The starting design was a 90-residue minibinder that laid two helices across the strands and loops of its target, a bacterial DUF1877 family protein. Every structure and binding effect described here was predicted by computation, not measured.

Target sequence: MGVILVICDIDCDPENLEPYKTVELGSYEYLNCYFSTISTLLEDGKLGSRFPILLESLDAKTKIEPEAAEELLSELTVITEELKKYPPSSIDCGNIDTEESNWMLEAPFDTSVDNLYDYFLNMEENNLTQTFYELAAEAAEENMSLLYIFE

Starting binder sequence: MISEKEMEGFSKKEKQLVRRVNRFLRRSAYLEEMFVYRFEKLEKKAEKAKGNSKKQEKIFKRMAKLVIDFEEKIAKLKEKLLEFLKKFLQ

On the binder's first helix, R20 and R23 formed salt bridges with target E125, R23 also reached target D110, and R38 paired with target E24 and E151. Between them, binder R27, Y30, L31, E33 and M34 rested on a surface that included target M1, E24, P108 and M123. On the second helix, K73, L77 and K80 met target T22 and the E124 to N126 loop. This design was the first lead.

## Design 1

With R to K at position 38 and K to E at position 80, the predicted association with the target deteriorated sharply. Binder R38 had bridged target E24 and E151, while K80 had hydrogen-bonded to the target's E124 to N126 loop. The variant had no reliable pose. Glutamate beside that acidic loop was probably repelled, and lysine may have been unable to span both of arginine's partners.

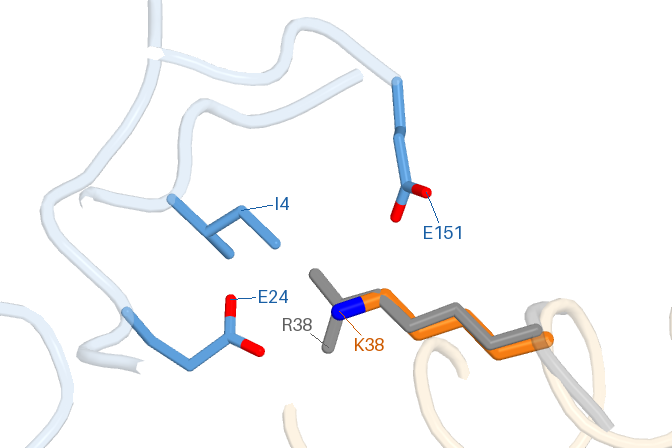
R to K at position 38, overlaid on the earlier pose near target I4, E24 and E151, with the old side chain gray, the new one orange and target residues blue. These views use one predicted model apiece and draw its polar contacts as dashes; the text goes by what most predictions agree on, which may be fewer bonds.

## Design 2

When it came to R to Q at position 38 and K to S at position 80, predicted binding got far worse. No dependable pose emerged. Both replacements were neutral, suggesting that polarity could not substitute for positive charge and reach at one or both sites.

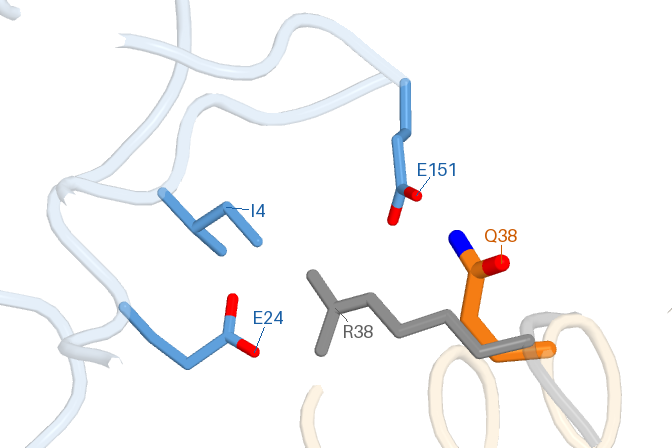
R to Q at position 38, overlaid on the earlier pose near target I4, E24 and E151.

## Design 3

Binding was modelled for F to Y at position 24 and D to E at position 69, which together hurt it. Binder F24 had only grazed target E125, and D69 target T22. Such faint contacts did not explain why these conservative mutations left the pose uncertain.

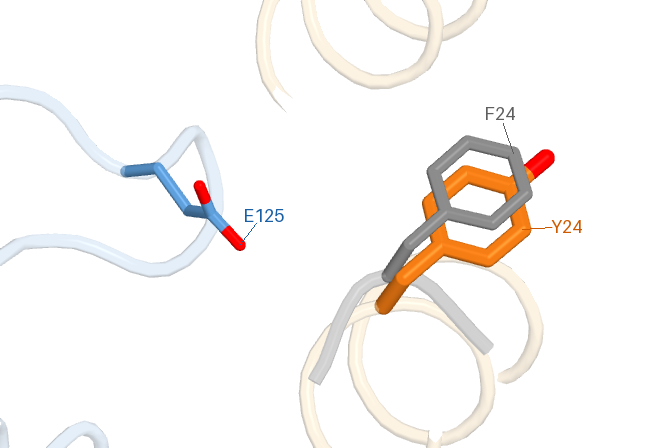
F to Y at position 24, beside target E125.

## Design 4

With R to N at position 38 and R to W at position 62, the computed association weakened greatly, and the binder could not be placed with confidence. Short, neutral asparagine could not replace the salt bridges to target E24 and E151. That seemed the likelier cause, since binder R62 had only brushed target N16 and L17, although bulky tryptophan may have contributed.

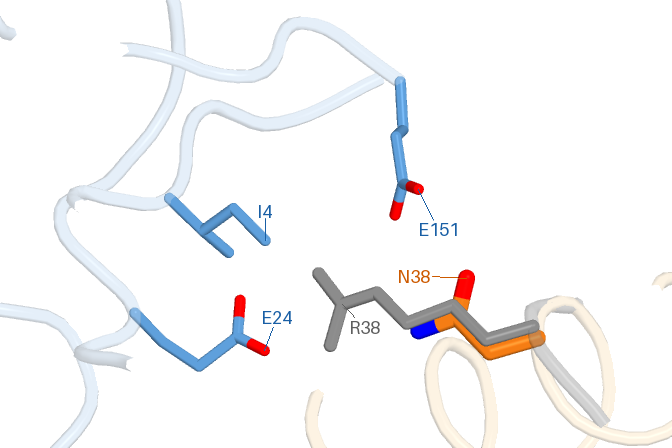
R to N at position 38, overlaid on the earlier pose near target I4, E24 and E151.

## Design 5

For E to M at position 33 and M to A at position 34, predicted binding got better. Both original residues had rested on target M1, with M34 also against target E151, and their replacements made only glancing contact. Removing a negative charge near an acidic target may have outweighed the lost packing. This design became the current lead.

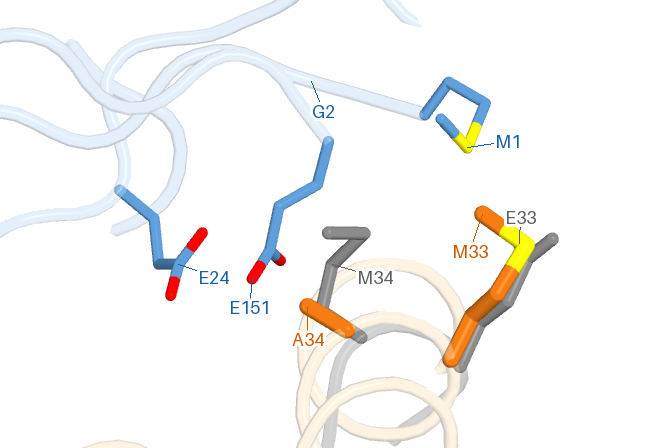
E to M at position 33 and M to A at position 34, near target M1, G2, E24 and E151.

## Design 6

Binding was computed for R to H at position 27 and M to K at position 33, which together helped it. Binder H27 kept arginine's packing on target P108, M123 and E125, but exchanged a hydrogen bond to the target A107 backbone for one to E125. Binder K33 made no lasting contact, though its charge may have suited the acidic surface. Elsewhere, binder K58 gained a salt bridge with target E18. Both mutations were carried forward in the new lead.

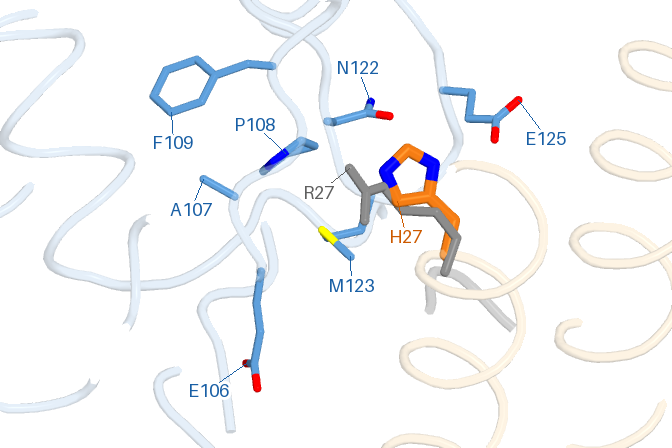
R to H at position 27, near target A107, P108, M123 and E125.

## Design 7

With F to Y at position 24 and K to G at position 80, the modelled association deteriorated severely. Tyrosine skimmed target E125 as phenylalanine had. Glycine, however, lost lysine's hydrogen bonds to target N126 and the backbone of E124 and E125. That loss, perhaps compounded by glycine's tendency to loosen helices, was the more evident explanation.

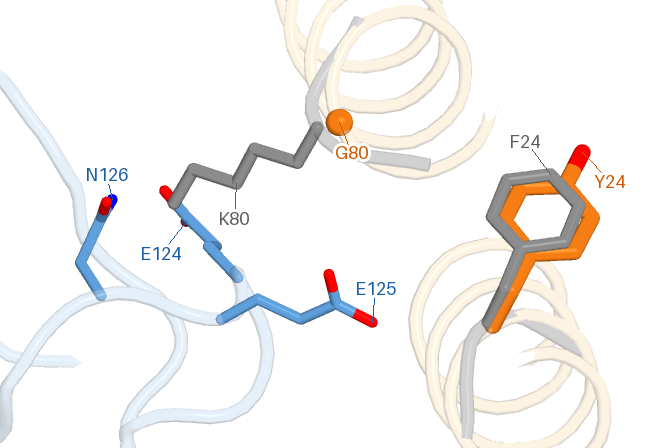
F to Y at position 24 and K to G at position 80, near target E124, E125 and N126.

## Design 8

As for R to Q at position 26 and L to N at position 77, expected binding got much worse, with no trustworthy pose. Binder R26 had lightly touched target L105 to A107 and M123, whereas L77 had packed against target E124 and E125. Polar asparagine was probably a poor cover for the hydrocarbon parts of those glutamates.

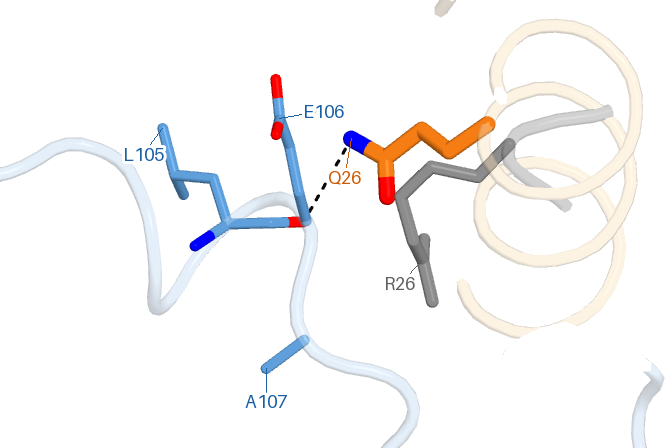
R to Q at position 26, near target L105, E106 and A107.

## Design 9

Binding was evaluated for E to K at position 47 and K to E at position 87, which neither helped nor hurt it appreciably in the prediction. Neither binder position held a contact with the target before or after, and the net charge was unchanged. The current lead was retained.

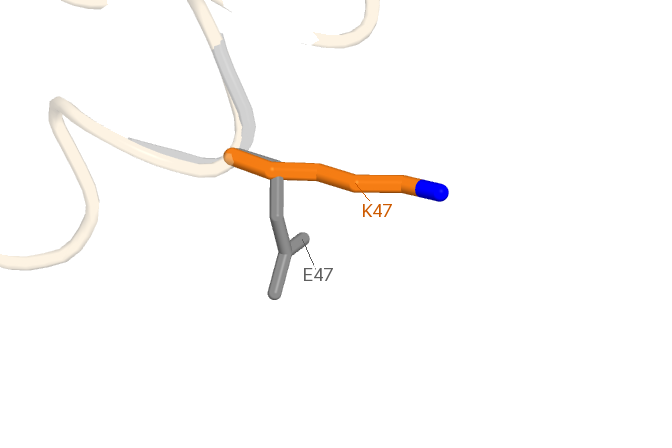
E to K at position 47, with no target residue close enough to draw.

## Design 10

With F to Y at position 24 and L to K at position 77, the predicted association fell steeply, and the pose became uncertain. Lysine might seem a natural partner for target E124 and E125, but leucine's compact nonpolar shape may have mattered more than charge. The recurring tyrosine could also have contributed.

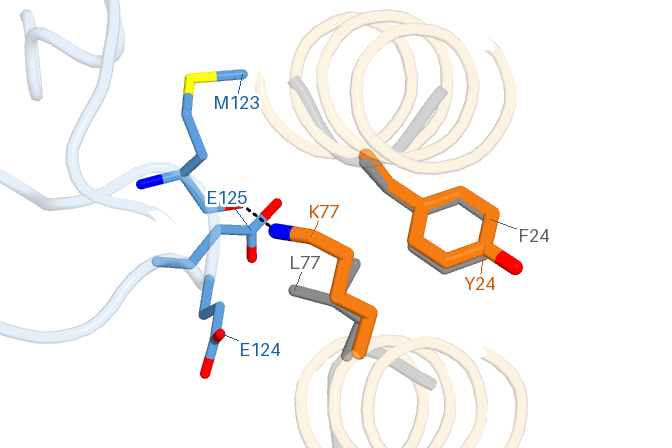
F to Y at position 24 and L to K at position 77, near target M123, E124 and E125.

## Design 11

When it came to R to N at position 26 and K to H at position 80, modelled binding got far worse. Binder N26 gained a hydrogen bond to the target L105 backbone, and H80 packed and hydrogen-bonded with target E125. Yet lysine's bonds to target E124 and N126 disappeared, as did one between binder R62 and target N16. The new contacts apparently could not replace lysine's charge and wider reach.

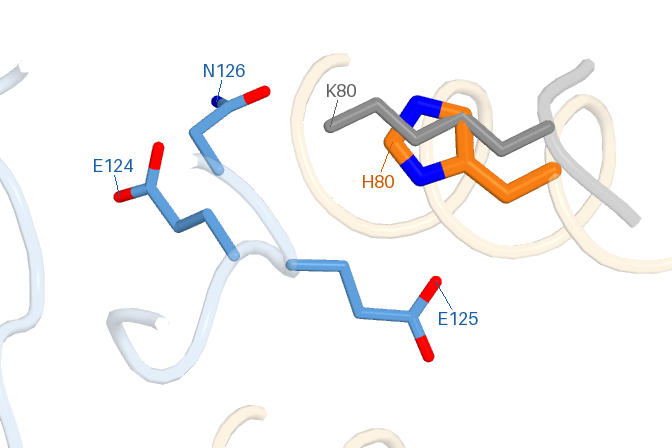
K to H at position 80, near target E124, E125 and N126.

## Design 12

Binding was computed for R to S at position 19, R to K at position 23, Y to T at position 30 and K to E at position 73, which together hurt it badly. No convincing pose remained. Binder R19 had made no stable contact, but R23 had bridged target D110 and E125, Y30 had covered target M123, and K73 had bonded to target T22 and E124. Reversing the charge opposite E124 was a plausible cause, though not an isolated one.

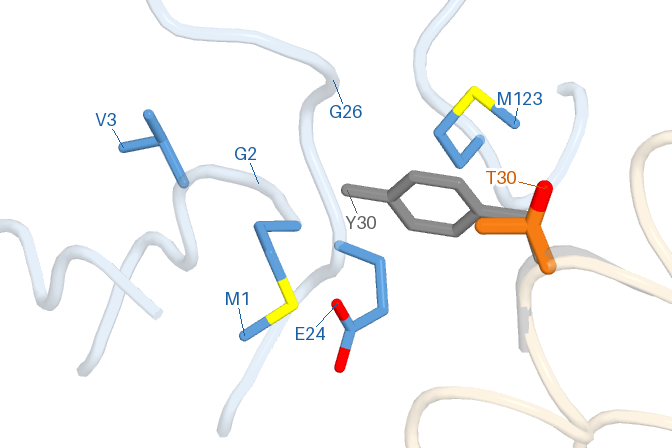
Y to T at position 30, overlaid on the earlier pose near target M1, E24 and M123.

## Design 13

With K to Q at position 73 and L to Y at position 77, the expected association deteriorated greatly, leaving the placement unresolved. Glutamine could not form lysine's salt bridge with target E124, and tyrosine may have been too large for leucine's place against target E124 and E125.

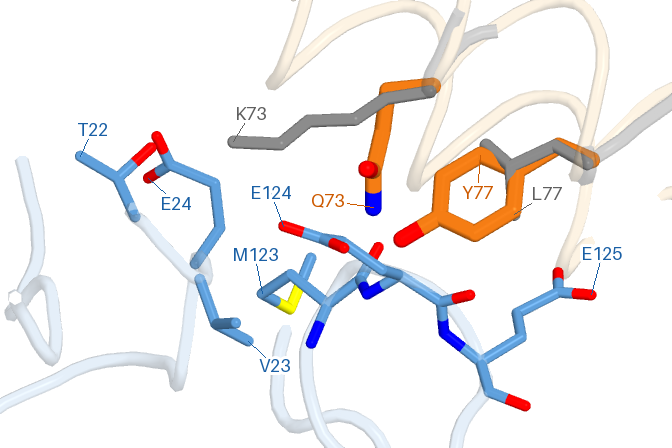
K to Q at position 73 and L to Y at position 77, overlaid on the earlier pose near target T22, E124 and E125.

## Design 14

For H to R at position 27, E to Q at position 32, Y to R at position 37 and S to T at position 53, predicted binding got worse. Binder R27 returned to the target A107 backbone, giving up histidine's bond to E125, while R37 replaced packing on target E151 with a salt bridge. Positions 32 and 53 stayed clear of the target. Binder R62 shifted from target N16 to L17 and E18, and K80 lost its bond to the target E124 backbone. The lost bonds may have outweighed the new bridge.

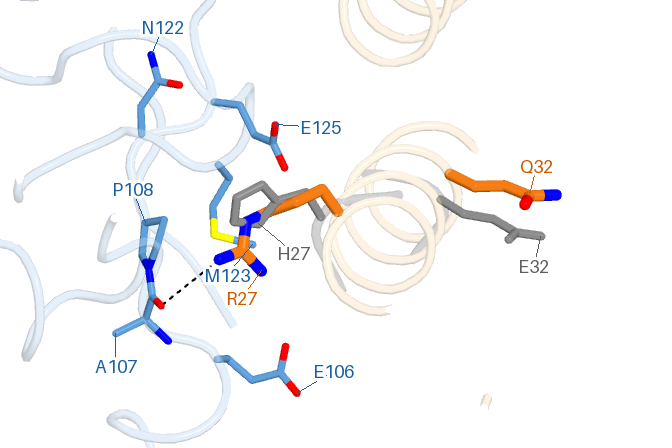
H to R at position 27 and E to Q at position 32, with target A107, P108, M123 and E125.

## Design 15

Binding was modelled for Y to V at position 37 and D to N at position 69, which hurt it. Valine no longer reached target E151, where tyrosine had packed, while asparagine grazed target T22 just as aspartate had. The shortened side chain at 37 therefore seemed the likelier cause.

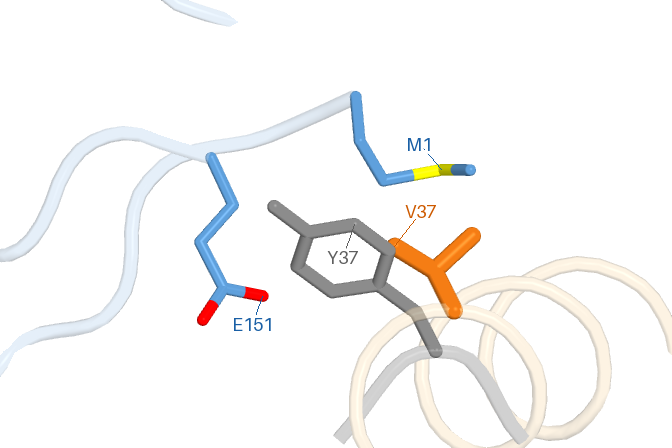
Y to V at position 37, near target M1 and E151.

## Design 16

With R to F at position 26, A to M at position 34, Y to R at position 37 and R to M at position 62, the predicted association improved. Binder F26 packed on target E106, P108 and M123, a partly nonpolar patch that arginine had only skirted. The other three made light contacts, with R37 giving up packing on target E151 and M62 losing the bond to target N16. Binder H27 traded its E125 bond and P108 packing for a bond to the target M123 backbone, and Y30 gained packing on target E24. The aromatic ring was a plausible but unproven source of the gain, and all four mutations entered the current lead.

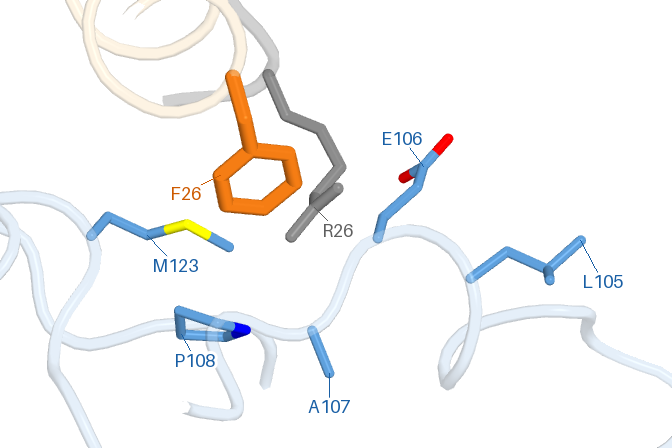
R to F at position 26, near target E106, P108 and M123.

## Design 17

As for Q to K at position 16 and K to E at position 33, computed binding got worse. Neither position engaged the target before or after. Binder H27 replaced F26 against target P108, and R23 lost packing on target E125. Glutamate at 33 may have acted through longer-range repulsion.

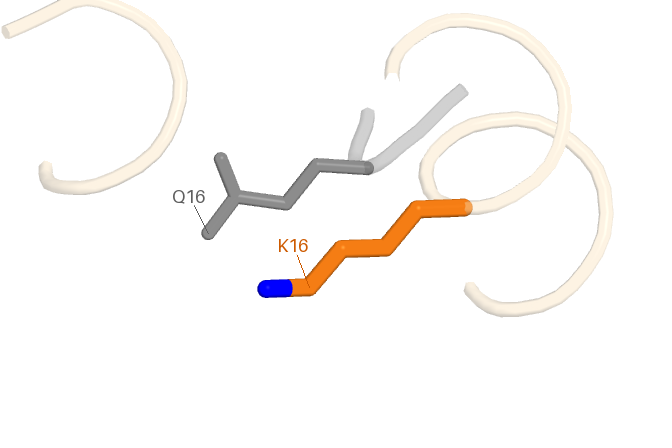
Q to K at position 16, with no target residue close enough to draw.

## Design 18

Binding was predicted for K to E at position 33 and K to E at position 54, which hurt it. Again neither position touched the target steadily, and binder F26 lost its packing on target P108, although H27, L77 and K80 gained contacts. The result fitted, without proving, a penalty for negative charge at 33.

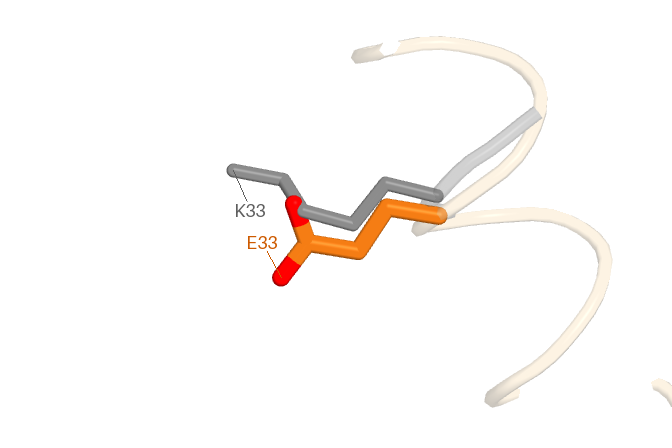
K to E at position 33, with no target residue close enough to draw.

## What the predictions favored

Design 16 was the best overall, with a confidently modelled interface and far better predicted binding than the start. It differed from the start at F26, H27, K33, R37 and M62, position 34 having returned to methionine.

Final binder sequence: MISEKEMEGFSKKEKQLVRRVNRFLFHSAYLEKMFVRRFEKLEKKAEKAKGNSKKQEKIFKMMAKLVIDFEEKIAKLKEKLLEFLKKFLQ

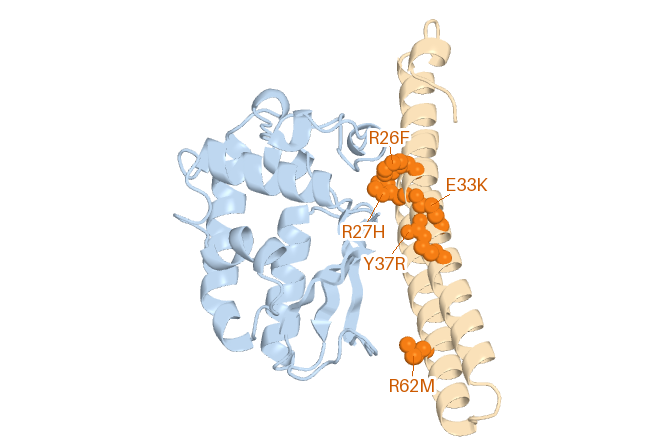
The final complex, with the target pale blue, the binder pale orange and side chains that differ from the start as orange spheres.

The predictions favored long, positive side chains facing this target's acidic groups: binder R20 and R23 at target E125, R23 also at D110, R38 between E24 and E151, K58 at E18, K73 at T22 and E124, and K80 at the E125 backbone and N126. Among these they favored close packing, with binder F26, H27 and Y30 around target M123, L31 on target E24, and a compact nonpolar L77 on target E125.

Since mutations always came in groups, the warnings applied to combinations. Every design that replaced binder R38, K73, L77 or K80 had much weaker predicted binding. Tyrosine at 24, valine at 37 and a return to glutamate at 33 also appeared only in poorer designs, and were best avoided.